The target is GABA type A receptor-associated protein: MKFLYKEEHPFEKRRSEGEKIRKKYPDRVPVIVEKAPKARIGDLDKKKYLVPSDLTVGQFYFLIRKRIHLRAEDALFFFVNNVIPPTSATMGQLYQEHHEEDFFLYIAYSDESVYGI

The starting minibinder is: MRIISLTVRPKDKEGEKLSEEEREKLLEKAMKVVEKYKKKLGDDVKAVVDLIDEEILNMYEAAIILDDDEEDGEIEVDVLLN

This is the structural model for those sequences.
Amino acid sequence: MKFLYKEEHPFEKRRSEGEKIRKKYPDRVPVIVEKAPKARIGDLDKKKYLVPSDLTVGQFYFLIRKRIHLRAEDALFFFVNNVIPPTSATMGQLYQEHHEEDFFLYIAYSDESVYGI
Amino acid sequence: MRIISLTVRPKDKEGEKLSEEEREKLLEKAMKVVEKYKKKLGDDVKAVVDLIDEEILNMYEAAIILDDDEEDGEIEVDVLLN
């Protein structure tokens, strides 16, 4: 999946920051959230989040929905490595399974259930 | 479930870029403000999510997630520090 954060920040800078965050805040995980390509949905004003490991994906959905000003009837899908994560998983489980070598977890969001459409 | 979107910023530094030392002091004070809200809200607080900015800023932002019986919503709070 393609992220602007990676284009805007060199790998070594991202890795240094992610490693420092993980060491300083071991009960939290650093997450980058960006809109998927071609998605017709609102933008986020902040893309970098420090998230408690025990927060569920469903609770994180609720936060993101509010920050992009979605109505209750509007669809929202998360993608982690092109897969929709289960809402009952914790952000810590998602991070452990899917974090990148820069120590960040990358999540794309879309109004479509398929990434990049 | 409700969210309190908390912004903490220095009263006398609006729009000004903070030094690294000033930013560290802001973070320390902001964490105390967040803790006061967590204490006031008690067991309803499920989590605090920090929103990290990539630039040196004159503010700190957090989302306090409440797992309560209230209808879904968001409350915005701005805190000015002396």

All structures and binding effects here are predictions from computer-generated interfaces, not measurements.

The first round makes the binder edit Glu54Gln, and predicted binding is essentially unchanged. This loop glutamate lies against target His9, close to the like charge of target Glu8. Glutamine removes that charge and meets target Glu17 instead, apparently an even trade. The starting design remains our template, the best design so far, on which each edit is made.

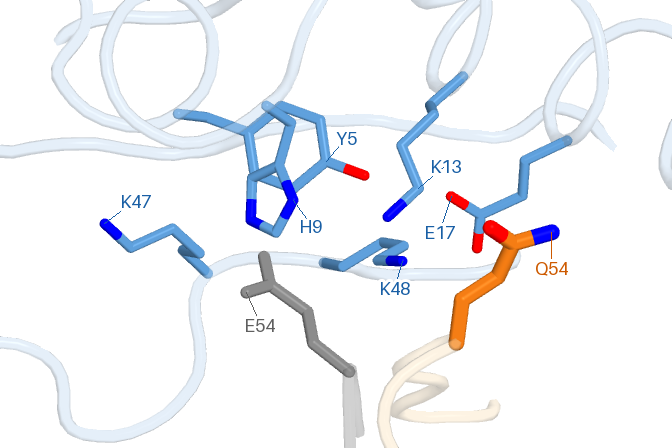
Glu54Gln, with the old side chain gray, the new one orange, and target residues including His9 and Glu17 blue. The close-ups each come from a single predicted structure, whose polar contacts are dashed; only those that persist from model to model count as bonds in the text.

Next door, Asp53Pro ranks about level with the template and is not kept. The aspartate only grazes target Lys46, and proline just as lightly brushes target Lys48. Binder Ile52 gains contact with target Tyr49, to no evident benefit.

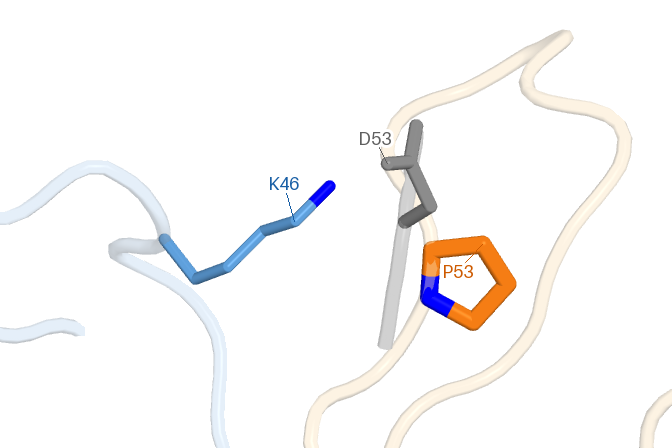
Asp53Pro beside target Lys46.

With Lys46Gly, in the binder's second strand, the modelled interaction gets weaker. The lysine rests against target Gln59, whereas the glycine variant cannot be placed reliably on the target. Glycine removes the side chain and tends to loosen strands, and either effect could matter.

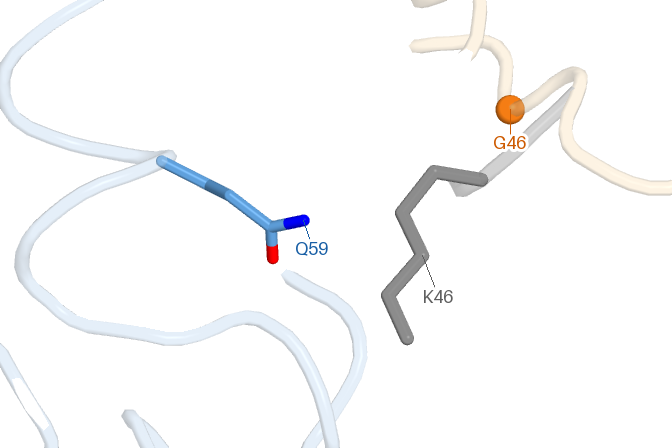
Lys46Gly overlaid on the template's pose, near target Gln59.

Back in the loop, Asp53Asn ranks lower. The light touch on target Lys46 gives way to an uncertain binding arrangement. It is tempting to blame the lost negative charge, but proline also removes it and is tolerated, so charge cannot be the whole story.

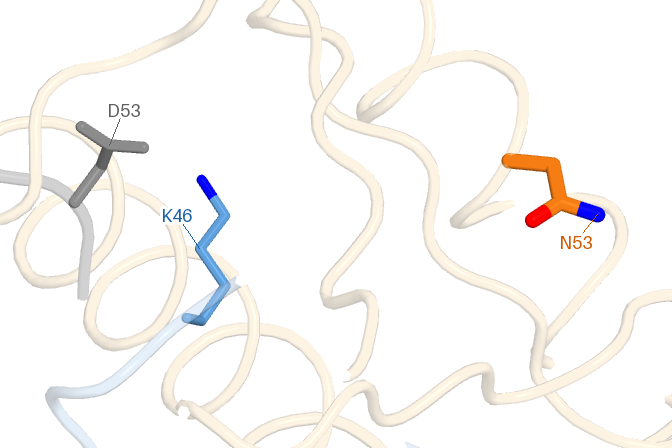
Asp53Asn overlaid on the template's pose, near target Lys46.

Asp53Gln makes predicted binding far weaker, again leaving no trustworthy complex to inspect. Perhaps aspartate and proline both support a loop shape that the two amides do not, though the faint contacts here cannot settle that. The template keeps its aspartate.

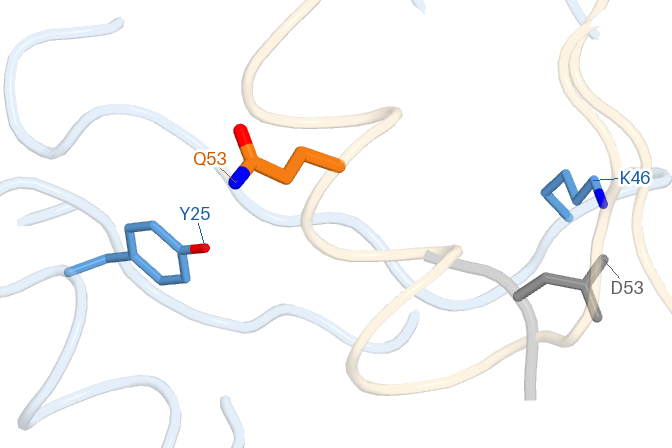
Asp53Gln overlaid on the template's pose, with target Tyr25 and Lys46.

Ala47Arg, in the second strand, is predicted to destabilize the complex. Alanine sits just within reach of target Pro52 and Leu55, and with arginine the binder's placement becomes doubtful. A long, charged side chain may be hard to accommodate beside those nonpolar residues.

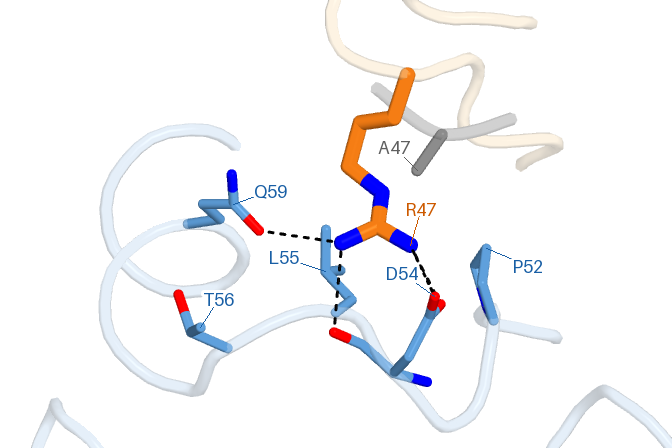
Ala47Arg among target Pro52, Asp54, Leu55 and Gln59.

Further along that strand comes Asp50His, and predicted binding is stronger. The aspartate forms a salt bridge with target Arg28 and a backbone hydrogen bond with target Leu50. Histidine keeps the backbone bond and lies against Arg28, so its ring may suit this spot better than a charge does. Elsewhere, binder Asp53 settles against target Lys46, while binder Lys46 leaves target Gln59. This design becomes the template.

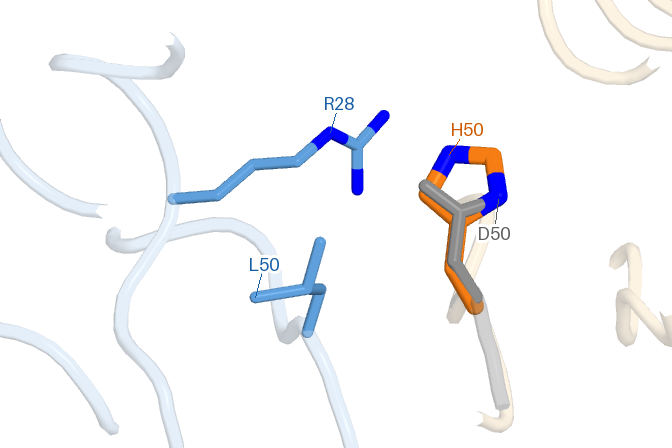
Asp50His with target Arg28 and Leu50.

Leu51Met leaves the modelled interaction much as it was. At this loop position, both side chains contact target Lys46, Tyr49 and Arg67, suggesting that one medium-sized hydrophobic group can stand in for another. A salt bridge from binder Glu24 to target Lys20 disappears, and the template retains leucine.

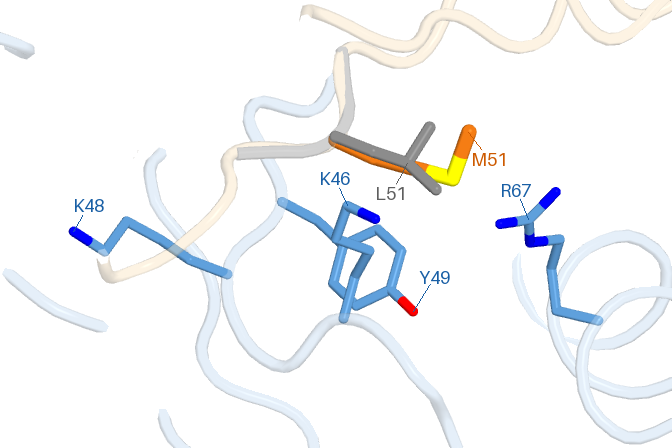
Leu51Met amid target Lys46, Lys48, Tyr49 and Arg67.

In the third strand, Glu61Trp ranks lower. The glutamate touches target Lys46 and pairs with target Arg67, although it also lies near the target's acidic Asp45. Tryptophan spreads over target Lys46, Tyr49 and Arg67 but cannot form a salt bridge, and binder Asp53 loses its own bridge to target Lys46. New packing elsewhere, including binder Ile52 against target Ile21, seems not to repay those lost charge pairs.

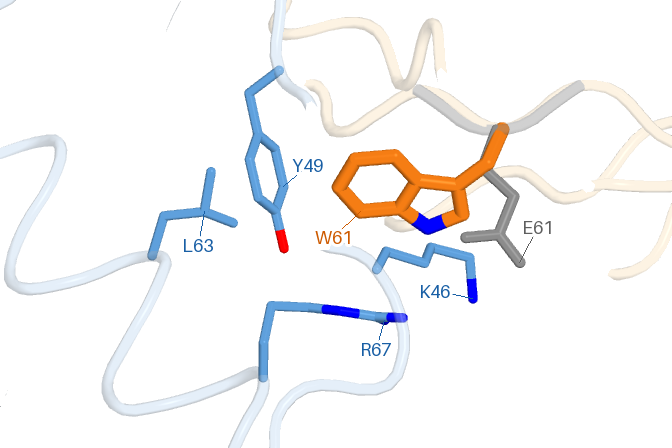
Glu61Trp with target Lys46, Tyr49, Leu63 and Arg67.

The next round tries Glu54Asn, and the modelled interaction gets much weaker. In the current template, this glutamate contacts target Tyr5 and forms a salt bridge with target Lys48. The shorter, neutral asparagine yields no dependable placement. Glutamine was tolerated in the starting design, so the difference may lie in side-chain reach, or in a salt bridge that was not yet there to lose.

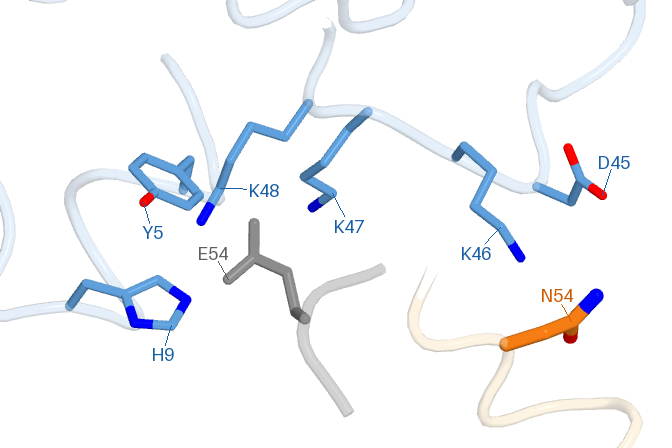
Glu54Asn overlaid on the template's pose, near target Tyr5, His9 and Lys48.

At the binder's amino terminus, Met1Asn makes no real difference to predicted binding and is set aside. Both residues lean on target Phe62, which suggests that this contact does not require a hydrophobic side chain. Binder Asp53 also stops packing against target Lys46.

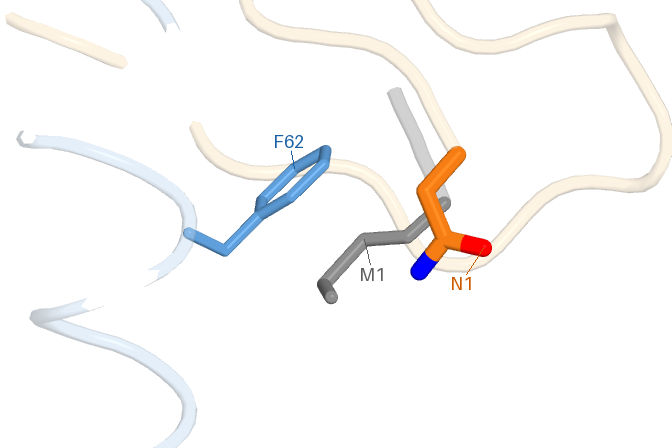
Met1Asn beside target Phe62.

Ala63Trp, in the third strand, ranks about the same. Alanine touches target Leu63, and tryptophan extends that contact to target Tyr49 and Arg67. Binder Ile65 also reaches Leu63, while binder Asp53 loses its packing with target Lys46. There appears to be room for a large ring but no net reward, so alanine stays.

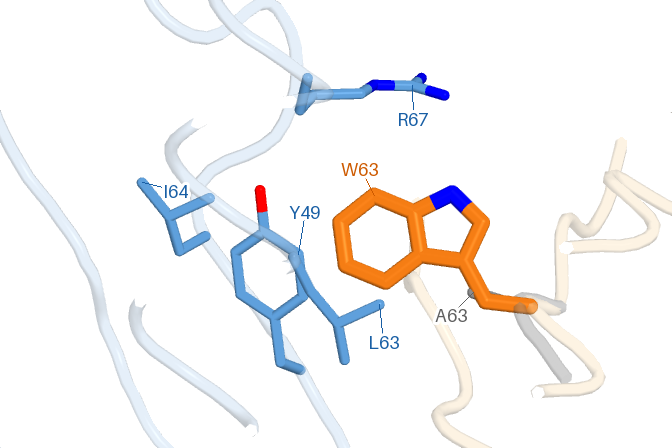
Ala63Trp with target Tyr49, Leu63 and Arg67.

Now take Val45Ala, in the loop before the second strand: predicted binding is far stronger. Neither side chain makes lasting contact with the target, but the whole binder shifts. Binder Ser5 gains a hydrogen bond to target Arg67, binder Met31 meets target Arg28, and binder Lys46 bonds to the backbone of target Asp54. In exchange, binder Val48 gives up a backbone hydrogen bond to target Arg28, and binder Val49 leaves target Tyr49 and Leu63. The effect is presumably indirect, with the smaller residue allowing a better seating. We carry this design forward as the template.

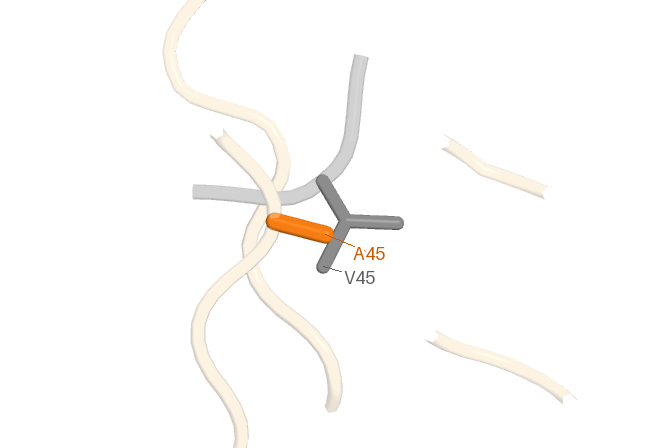
Val45Ala, with no target residue close enough to draw.

Glu28Lys reverses a charge in the first helix, and the ranking holds steady. The glutamate forms a salt bridge with target Lys24, whereas lysine merely skims target Tyr25. That bridge looks dispensable, but the edit brings no gain and is not adopted.

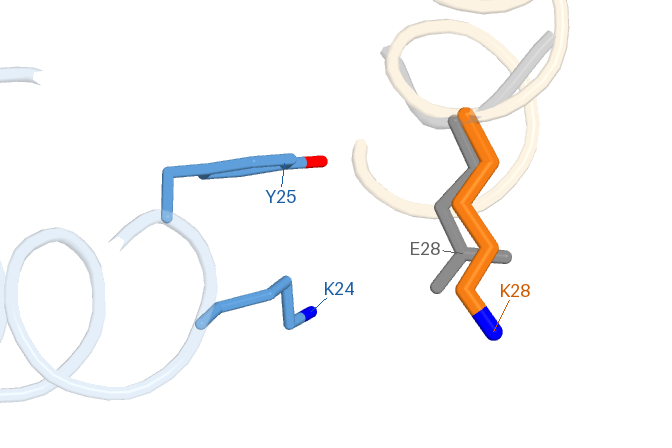
Glu28Lys near target Lys24 and Tyr25.

Ile52Pro is predicted to stabilize the complex. Both residues make only glancing contact with target Lys48, so contacts do not explain the gain. Proline restricts the backbone and may hold the loop after the second strand in a favorable shape. The edit joins the template.

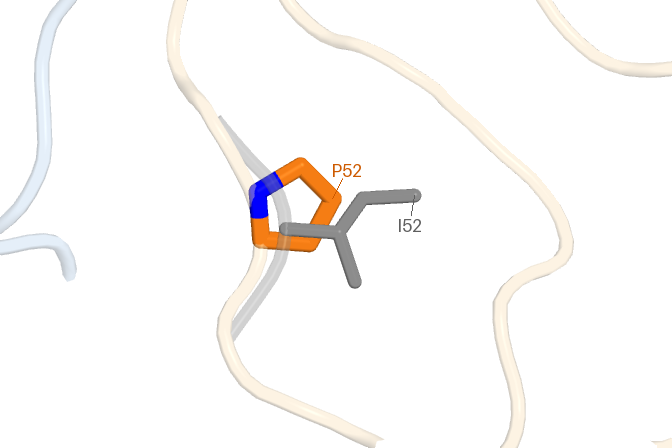
Ile52Pro, with no target residue within drawing range.

With Glu24Asp, in the first helix, the modelled interaction is about as strong as before. The shorter acid preserves the salt bridge to target Lys20, so either length seems to serve. The template is unchanged.

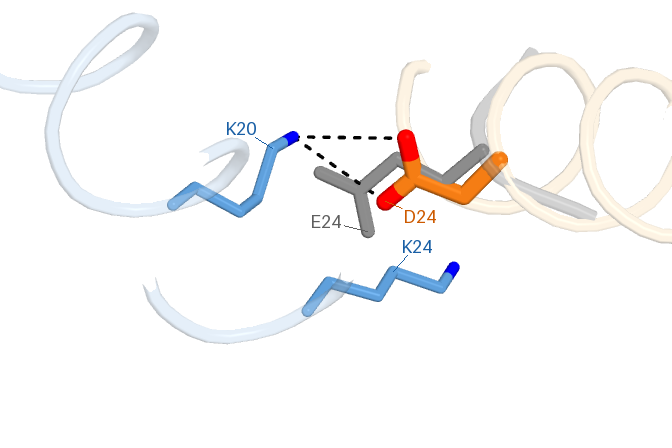
Glu24Asp with target Lys20 and Lys24.

Val48Met, in the second strand, weakens predicted binding. Valine nestles among target Tyr49, Val51 and Leu63. Methionine keeps these partners and reaches target Phe60 too, but binder Ala63 loses touch with target Leu63. The longer side chain may push the neighboring strand away, and it also gives up valine's natural preference for strands.

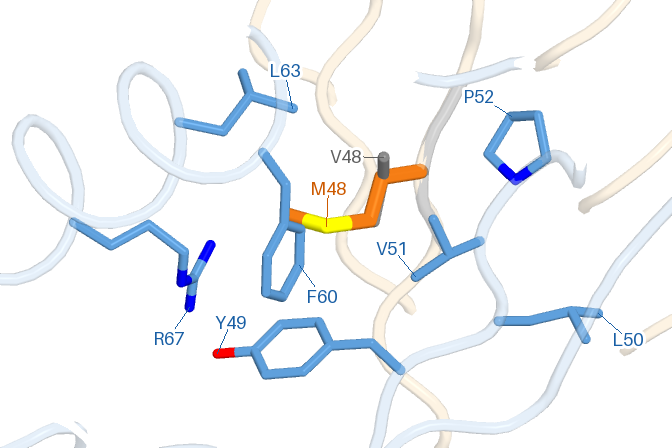
Val48Met among target Tyr49, Val51, Phe60 and Leu63.

The loop edit Asp43Pro has no appreciable effect on the ranking and is left behind. Neither residue engages the target consistently, and any stiffening of this loop appears to add nothing.

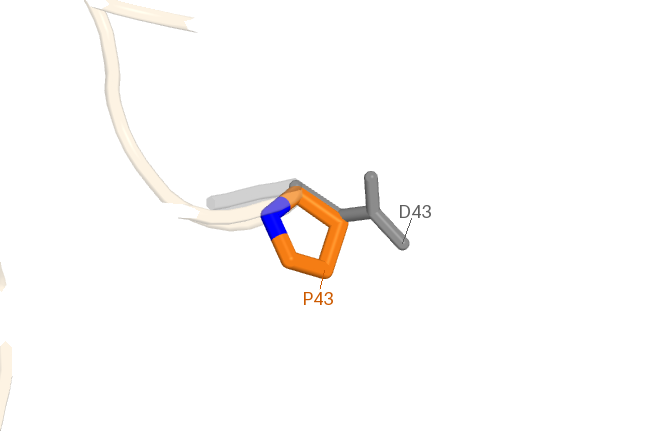
Asp43Pro, with no target residue near enough to show.

Returning to the second strand, Lys46Ile ranks lower. The binder's lysine now lies along target Asp54, Leu55 and Gln59, hydrogen bonding to the Asp54 backbone and to Gln59. Isoleucine offers only nonpolar contact with target Pro52 and Leu55. Binder Val48 also gains Leu55, but binder His50, Ile65 and Asp67 lose their packing with target Tyr49, Leu63 and Gln59, respectively. Together with the glycine result, this suggests that the position benefits from a long side chain with a polar tip.

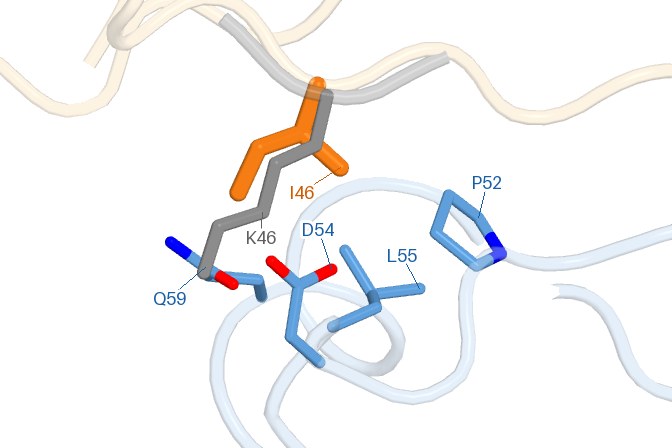
Lys46Ile with target Pro52, Asp54, Leu55 and Gln59.

The best design overall combines Val45Ala, Asp50His and Ile52Pro. It ranks far higher than the start, and its interface is confidently predicted.

Its sequence is: MRIISLTVRPKDKEGEKLSEEEREKLLEKAMKVVEKYKKKLGDDAKAVVHLPDEEILNMYEAAIILDDDEEDGEIEVDVLLN

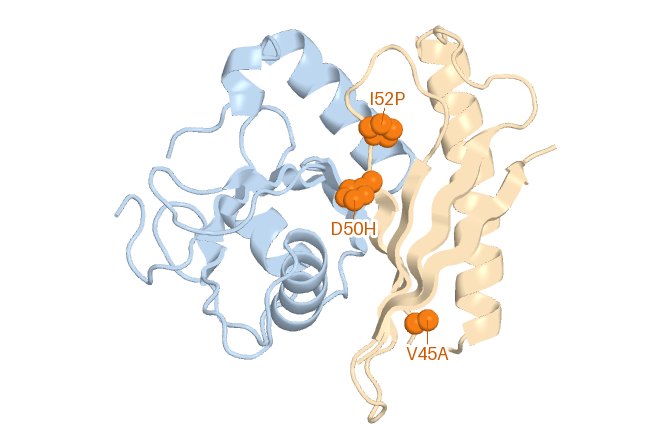
The final complex, with the target pale blue, the binder pale orange, and side chains that differ from the start as orange spheres.

So what does this target want? The predictions favor a binder strand that pairs with the target's backbone, here through binder Val49 and Leu51 bonding to target Leu50 and Lys48. Modest hydrophobic side chains sit alongside: binder Val48 against target Tyr49, Val51 and Leu63, leucine at binder position 51, and binder Ile3, Ala63 and Ile65 around target Leu63. Histidine is preferred to aspartate at binder position 50, and it ends up against target Lys46 and Tyr49.

Around that core, the predictions favor a hydrogen-bonding lysine at binder position 46 and retaining the acids at 53, 54 and 61, of which Asp53 and Glu61 finally pair with target Lys48 and Lys46. They also favor alanine at binder position 45 and proline at 52, probably for their influence on shape. They argue against glycine or isoleucine at 46, arginine at 47, methionine at 48, either amide at 53, asparagine at 54 and tryptophan at 61, although several of these were tried only before the binder shifted. In these models, a well-seated strand appears to count for more than extra bulk.